# Mutating a minibinder against a Corynebacterium metallo-endopeptidase

The target is an ImmA/IrrE family metallo-endopeptidase from Corynebacterium.

Target sequence: MIELEQLAASWGISIIHHTGGAKGYSWVDERIISLRHGLGEVQARCTLAHELAHHYYGDMPGVNGKRAAFQERRADRWAADRLISTSDYALAERLHGPHLGAIAAELGVTRALAEVWASQQSMRLAAG

Starting binder: MSKKEKKKKKKRKRRRDFVELLNHANQALMENGIKESYEEMKKKFEEYPTLKDSKEIKELLDKIENENLTKEEITKEMNKLFKATARGKIQ

In silico complex, binder last:
């Protein structure tokens, strides 16, 4: 979490907080990220990484649904790659077996983000 | 600074002011009762000349004043405004 907050600061991004609604919001041109109050540490970390991805890629609002879906998938992939290493995943899998929830807990990420990461590896192995 | 760059900078300032106002409103609503939060929102709204003609903020304040909304309902209305201006969608 601190590493991501430092990254946001280095990019000139202000982090604010809101109640209810989405876990996170981004205003890329304004360099603002908002995180929902009451997120647990793991959820906040994954959400901040996801919102940072939008700033990294310069994702703008008001695009068509196909483009918006692409932006969201790209943000998830960036966040997964940022927070999960191949070696750490392999070790977690050795410790817990192929149980995604336990692997995610070991890695300190949400199950959803671990699933994004694992799905990228399946595509890479299939291409290879 | 070109005329186009001046216009873009003014639009960015308006958007930043809008987000800051809603952030203040969220904080007020967390810390206070609805009536007090409404008065704080109105007061803060007057501090942003860029927002003086904002239909969205005026409609929000009107709903809070006239529709007997709960804190949860007010929060939902504010989040509609965040979502409308922010990048990304929750699926």
């Amino acid at each position: 979490m601190i590493e991501l907050e430092q990254l946001a600061a280095s990019w000139g991004i202000s982090i604010i907080h809101h109640t209810g609604g989405a876990k996170g919001y981004s205003w890329v041109d304004e360099r603002i990220i908002s995180l929902r109050h009451g997120l647990g540490e793991v959820q906040a970390r994954c959400t901040l990484a996801h919102e940072l991805a939008h700033h990294y890629y310069g994702d703008m609002p008001g695009v068509n649904g196909k483009r918006a879906a692409f932006q969201e998938r790209r943000a998830d992939r960036w966040a997964a790659d940022r927070l999960i290493s191949t070696s750490d995943y392999a070790l977690a899998e050795r410790l817990h077996g192929p149980h995604l929830g336990a692997i995610a807990a070991e890695l300190g990420v949400t199950r959803a983000l671990a699933e994004v990461w694992a799905s990228q590896q399946s595509m890479r192995l299939a291409a290879g | 600074m070109s005329k186009k760059e001046k216009k873009k900078k003014k639009k960015r300032k308006r958007r930043r002011d809008f987000v800051e106002l809603l952030n203040h409103a969220n904080q007020a609503l967390m810390e206070n009762g609805i009536k007090e939060s409404y008065e704080e929102m109105k007061k803060k709204f007057e501090e942003y000349p860029t927002l003086k003609d904002s239909k969205e903020i005026k409609e929000l304040l009107d709903k809070i004043e006239n529709e007997n909304l709960t804190k949860e309902e007010i929060t939902k209305e504010m989040n509609k405004l965040f979502k409308a201006t922010a990048r990304g969608k929750i699926q």

All structures and binding effects here are computed estimates that would need confirming by experiment.

## 1. Q27E/T85S

In the starting binder, our first reference, Q27 on helix 1 grazes target H37, and T85 on helix 4 hydrogen-bonds to target W27. With Q27E/T85S, predicted association with the target seems to improve greatly, making this the reference.

S85 keeps a hydrogen bond and now rests against the tryptophan, perhaps fitting better without threonine's methyl group. E27 finds no steady partner, while binder R15 gains a salt bridge to target E30. Either mutation could be responsible.

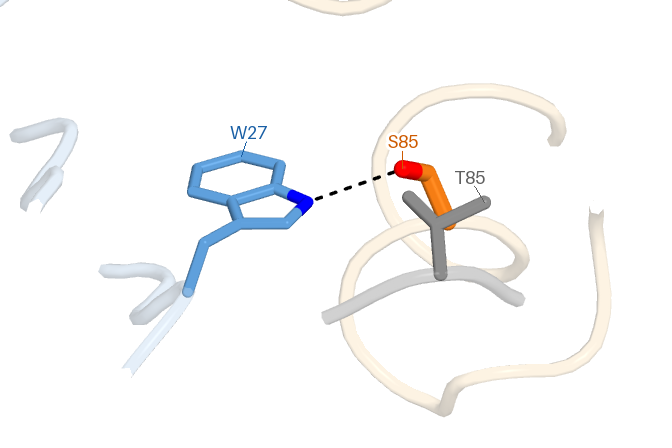
T85S beside target W27, with the old side chain gray, the new one orange and the target's residues blue. Here and below, any dashes link polar atoms that lie close in one sampled model; the discussion ignores those that don't recur across predictions.

## 2. V19I/N26D

On helix 1, V19 sits against target W27 and I32, while N26 touches target H18 and hydrogen-bonds to target T19. Given V19I/N26D, the binder will likely bind much worse.

Both new residues keep those partners, so the contacts don't explain the loss. Partly burying aspartate's charge may be costly.

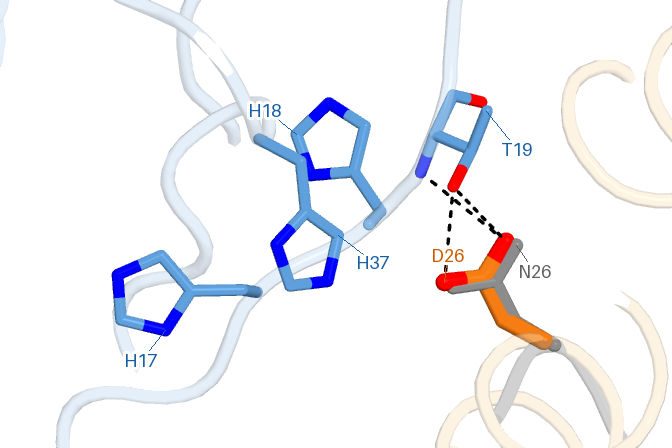
N26D with target H17, H18, T19 and H37.

## 3. N23Y/K83E

Binder N23 lies against target I16, and binder K83 against target Y25. Following N23Y/K83E, the modelled complex shows improved binding, and both mutations join the reference.

Those contacts persist, and binder E27 now hydrogen-bonds to target H37. Tyrosine's ring plausibly covers the nonpolar isoleucine better than a small amide does, though the charge reversal may also contribute.

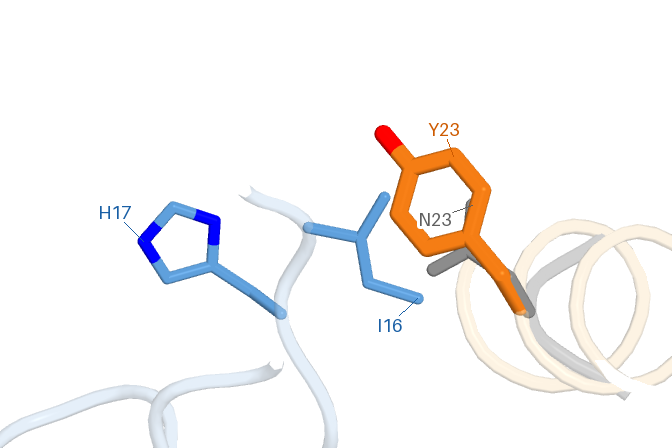
N23Y beside target I16 and H17.

## 4. E27V/A86V

Binder E27 hydrogen-bonds to target H37, and A86 on helix 4 nestles against target Y25 and W27. E27V/A86V is expected to weaken binding.

V27 cannot supply the hydrogen bond. V86 still meets both rings, but binder R87 loses its backbone bond to target G62, suggesting that the extra bulk displaces the neighboring chain.

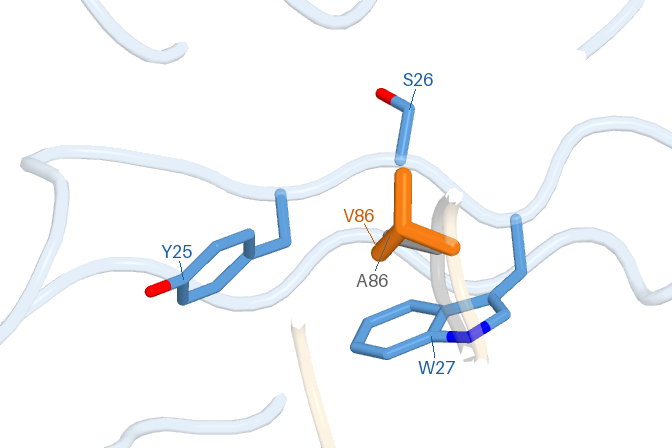
A86V with target Y25, S26 and W27.

## 5. K8V/A86G

K8 on helix 1 has no steady target contact, whereas A86 touches target Y25 and W27. With K8V/A86G, computed association seems to deteriorate sharply.

V8 remains unengaged, and G86 only skims the target. Glycine probably costs both the methyl group's contact with the rings and some helix stability.

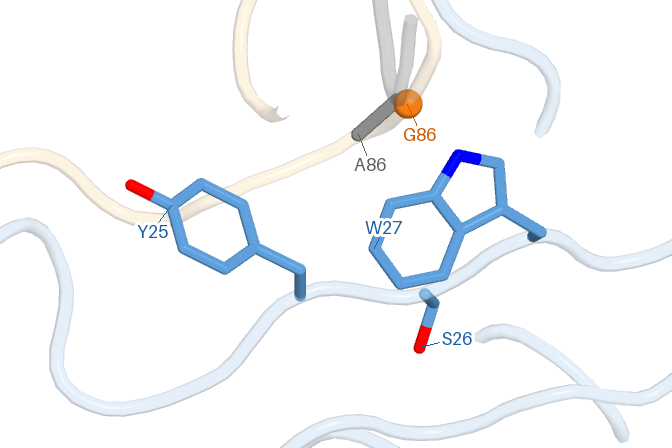
A86G with target Y25, S26 and W27.

## 6. R12N/A86L

R12 on helix 1 lies along the target's acidic D29 and E30, and A86 meets target Y25 and W27. If the binder is given R12N/A86L, it will likely bind far worse.

The shorter, neutral N12 hardly reaches the acids. L86 keeps both ring contacts, but the backbone bond to target G62 disappears. Lost charge attraction and crowding could both matter.

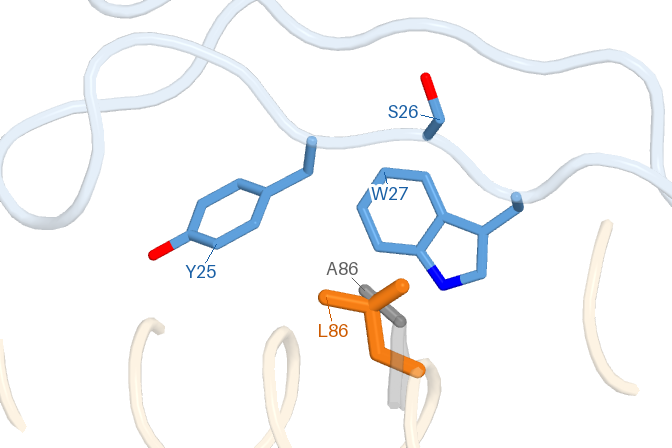
A86L with target Y25, S26 and W27.

## 7. S85A/R87Y

Binder S85 hydrogen-bonds to target W27, and binder R87 pairs backbone to backbone with target G62. Following S85A/R87Y, the complex shows severely impaired binding in the prediction.

A85 still touches the tryptophan but lacks a hydroxyl, and Y87 only brushes the target's P61–G62 loop. Binder F82 and A86 also lose target Y25, suggesting that this end of helix 4 sits less snugly.

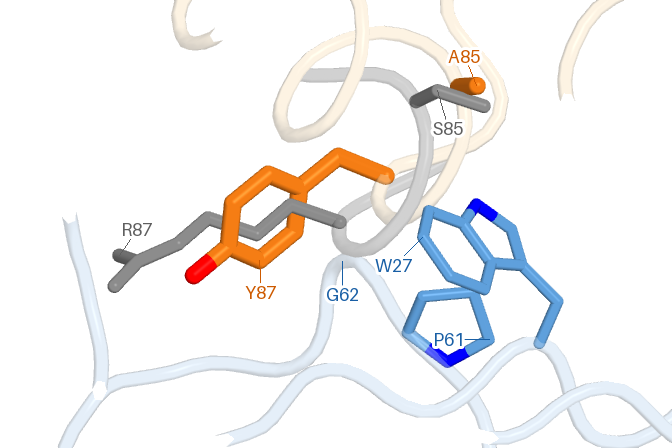
S85A/R87Y with target W27, P61 and G62.

## 8. R12A/E83K

Binder R12 contacts target D29 and E30, while binder E83 rests on target Y25. R12A/E83K is expected to weaken binding.

A12 scarcely reaches the acidic patch, and the restored lysine still touches the tyrosine. Losing a positive charge near two acids is a plausible cause, though neither mutation is tested alone.

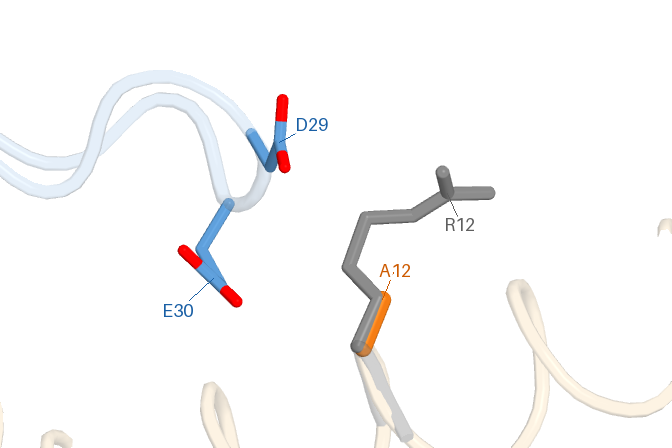
R12A beside target D29 and E30.

## 9. N26T/S85W

Binder N26 and S85 hydrogen-bond to target T19 and W27, respectively. With N26T/S85W, predicted association seems to deteriorate greatly.

The binder cannot be placed reliably, so its new contacts are unknown. A tryptophan may simply be too large for the space serine occupies.

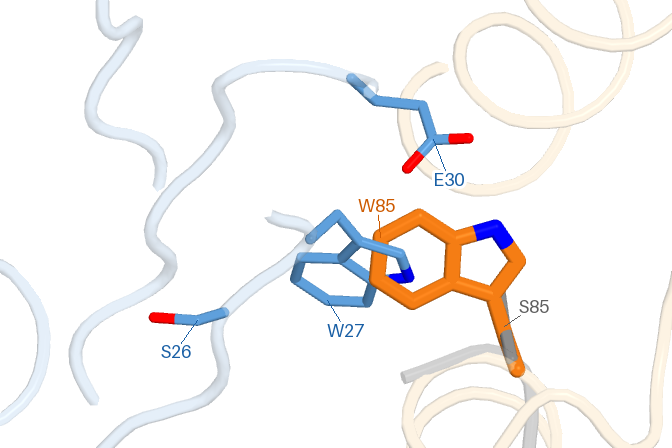
S85W laid onto the reference pose, with target S26, W27 and E30.

## 10. R16P/F82I

Binder R16 hydrogen-bonds to the target's S14 and E30 backbone and touches its I32. Binder F82 lies against target H18, Y25 and W27. Given R16P/F82I, the binder will likely bind much worse.

No trustworthy bound arrangement emerges. Proline could disrupt helix 1 while removing arginine's hydrogen bonds, but this design cannot separate that from the effect of F82I.

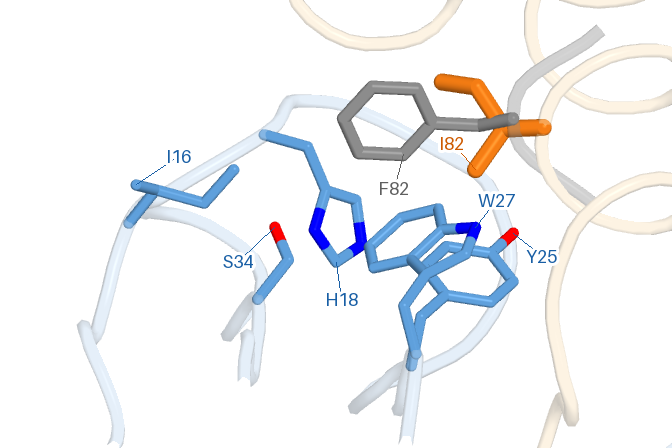
F82I with target I16, H18, Y25, W27 and S34.

## 11. V19P/K55E

Binder V19 touches target W27 and I32, while K55 on helix 3 has no lasting target contact. Following V19P/K55E, the modelled complex shows roughly unchanged binding, and the reference stays.

P19 keeps the tryptophan contact but loses the isoleucine, and E55 remains unengaged. Proline's nonpolar ring may be an adequate substitute here. Binder R12 also slips off the target's acids, so those contacts appear dispensable in this setting.

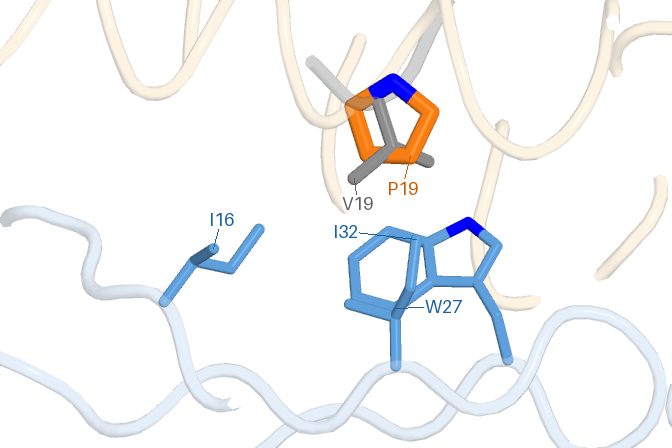
V19P with target I16, W27 and I32.

## 12. K8R/V19D

Binder K8 has no steady partner, while V19 covers the target's hydrophobic W27 and I32. K8R/V19D is expected to weaken binding drastically.

The binder's placement becomes uncertain. Since K8R is conservative, the likelier cause is aspartate's charge facing a nonpolar patch.

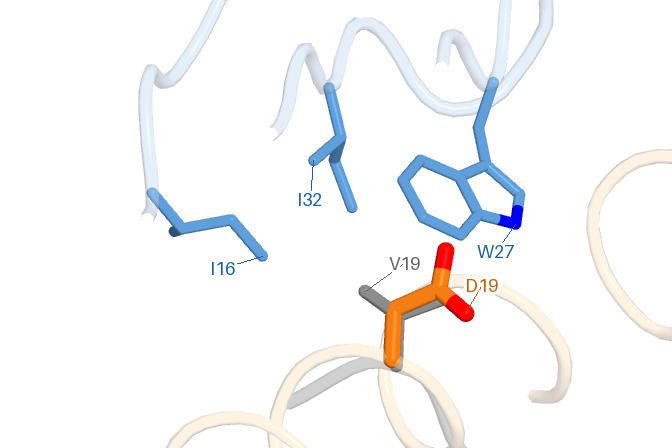
V19D laid onto the reference pose, with target I16, W27 and I32.

## 13. N26T/A86L

Binder N26 hydrogen-bonds to target T19, and binder A86 fits against target Y25 and W27. With N26T/A86L, computed association seems to worsen substantially.

T26 touches target H18 but loses the hydrogen bond. L86 stays on the rings, yet binder F82 loses target Y25 and the bond to target G62 breaks. Every replacement for A86 has accompanied a loss, suggesting an alanine-sized space.

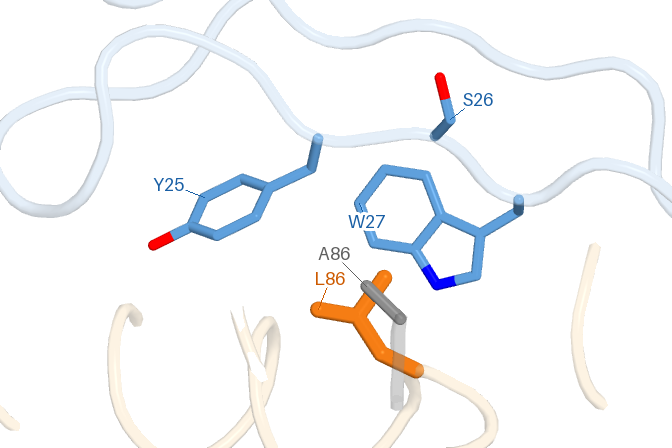
A86L beside target Y25, S26 and W27.

## 14. Y23Q/E56D

Binder Y23 rests on target I16, and E56 on helix 3 has no steady target contact. If given Y23Q/E56D, the binder will likely bind far worse.

Q23 still reaches the isoleucine and D56 stays unengaged, but the hydrogen bonds to target H37 and G62 vanish. Together with design 3, this suggests that a ring suits position 23 better than an amide.

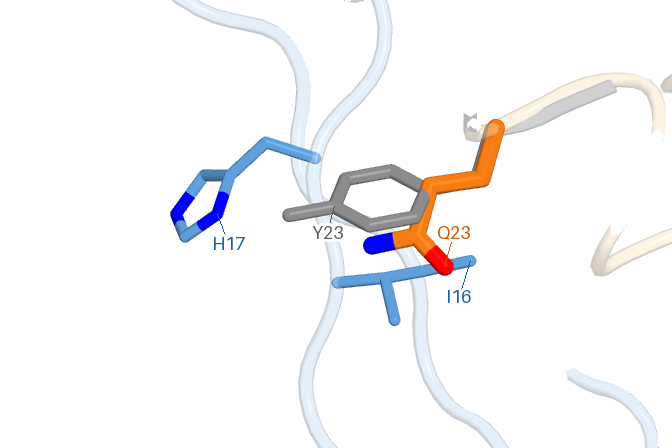
Y23Q beside target I16 and H17.

## 15. E27A/T75D

Binder E27 bonds to target H37, and T75 on helix 4 touches target T19. Following E27A/T75D, the predicted complex shows impaired binding.

D75 gains a hydrogen bond to that loop threonine, while A27 loses the histidine. The new bond may not repay the lost one and the cost of drawing aspartate out of water.

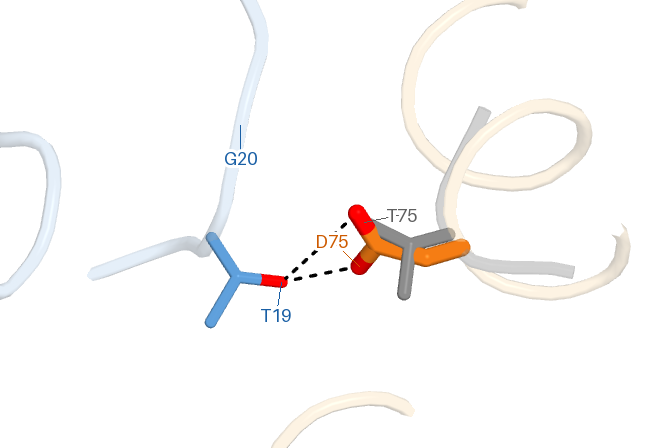
T75D beside target T19 and G20.

## 16. V19I/N26Q

Binder V19 contacts target W27 and I32, and binder N26 bonds to target T19. V19I/N26Q is expected to weaken binding.

The binder adopts a different pose: I19 meets target G58, while Q26 touches target F70 and hydrogen-bonds to target R74. The larger side chains may fit the original site poorly, though these contacts cannot establish that.

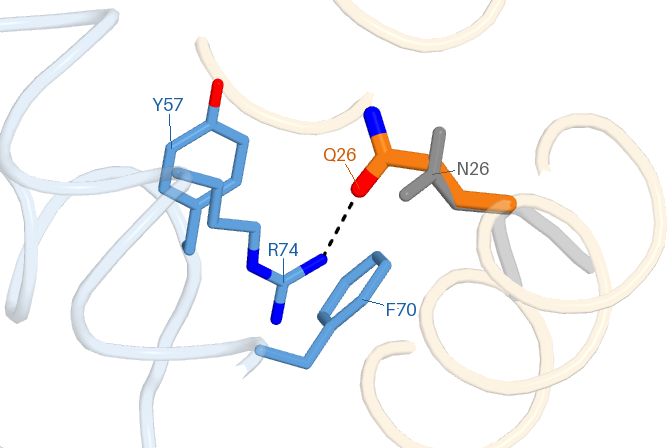
N26Q with the old binder laid onto the new pose, near target Y57, F70 and R74.

## 17. E20L/F82V

E20 on helix 1 has no steady target contact, while F82 meets target H18, Y25 and W27. With E20L/F82V, predicted association seems to improve, and this becomes the reference.

L20 grazes target I16. V82 gives up the histidine but keeps the other two rings. Binder Y23 gains target H17, and binder N79 hydrogen-bonds to the backbone of target G20. A smaller residue at 82 may let the helices settle, or leucine may suit the nonpolar edge better than glutamate.

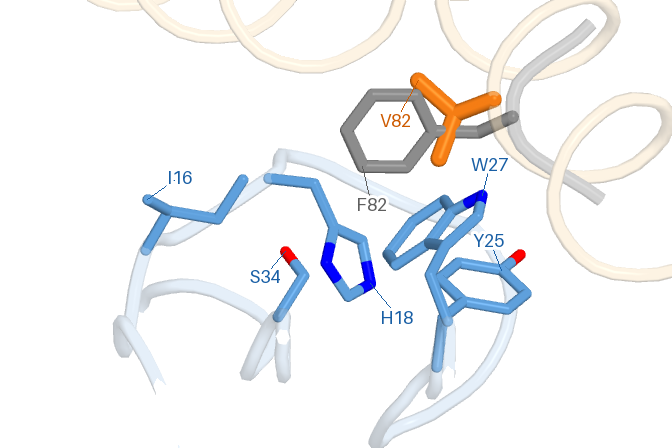
F82V with target I16, H18, Y25, W27 and S34.

## 18. E27D/M30L

Binder E27 hydrogen-bonds to target H37, and binder M30 leans on the same histidine. Given E27D/M30L, the binder will likely bind much worse.

D27 has no steady contact, L30 only brushes target T19 and H37, and the bond to target G20 is lost. Both mutations preserve chemical character, so reach probably matters here.

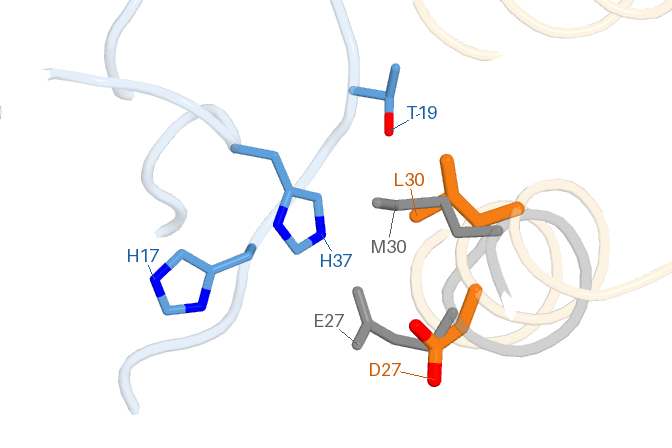
E27D/M30L with target H17, T19 and H37.

## 19. R16K/V82I

Binder R16 engages target S14, E30 and I32, while V82 rests on target Y25 and W27. Following R16K/V82I, the modelled complex shows about the same binding, so the reference stands.

K16 touches only target E30, I82 keeps both rings, and the bond to target G20 goes. Arginine's hydrogen bonds therefore seem nonessential, and the loss in design 10 more likely comes from proline.

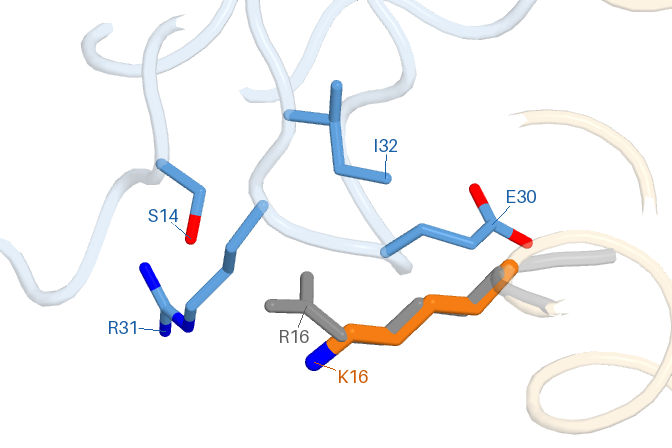
R16K with target S14, E30, R31 and I32.

## What this target wants

Design 17 is the best overall, predicted to bind far better than the start, with a confidently modelled interface. It carries E20L/N23Y/Q27E/F82V/K83E/T85S.

Final binder: MSKKEKKKKKKRKRRRDFVLLLYHANEALMENGIKESYEEMKKKFEEYPTLKDSKEIKELLDKIENENLTKEEITKEMNKLVEASARGKIQ

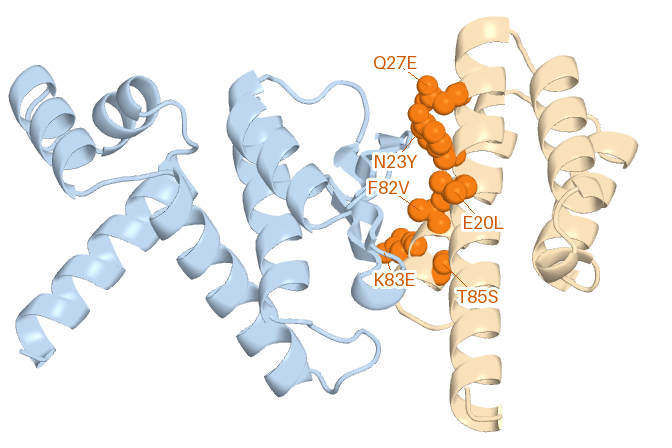
The final complex, with the target pale blue, the binder pale orange and side chains that differ from the start as orange spheres.

Because the mutations come in pairs, single-position preferences are inferences. Around target Y25 and W27, the predictions favor compact residues on helix 4: valine or isoleucine at 82, a hydrogen-bonding serine at 85 and alanine at 86, with glutamate alongside at 83.

On helix 1, they favor a nonpolar residue at 19 against target W27 and an aromatic at 23 over target I16. Binder N26 suits target T19, while the long E27 and M30 reach target H37. Positive side chains at 12, 15 and 16 complement the target's acidic D29–E30 patch.

The predictions argue against aspartate at 19, proline at 16, replacing N26, shortening 27 or 30, a bulky residue at 85, and either enlarging or shrinking A86.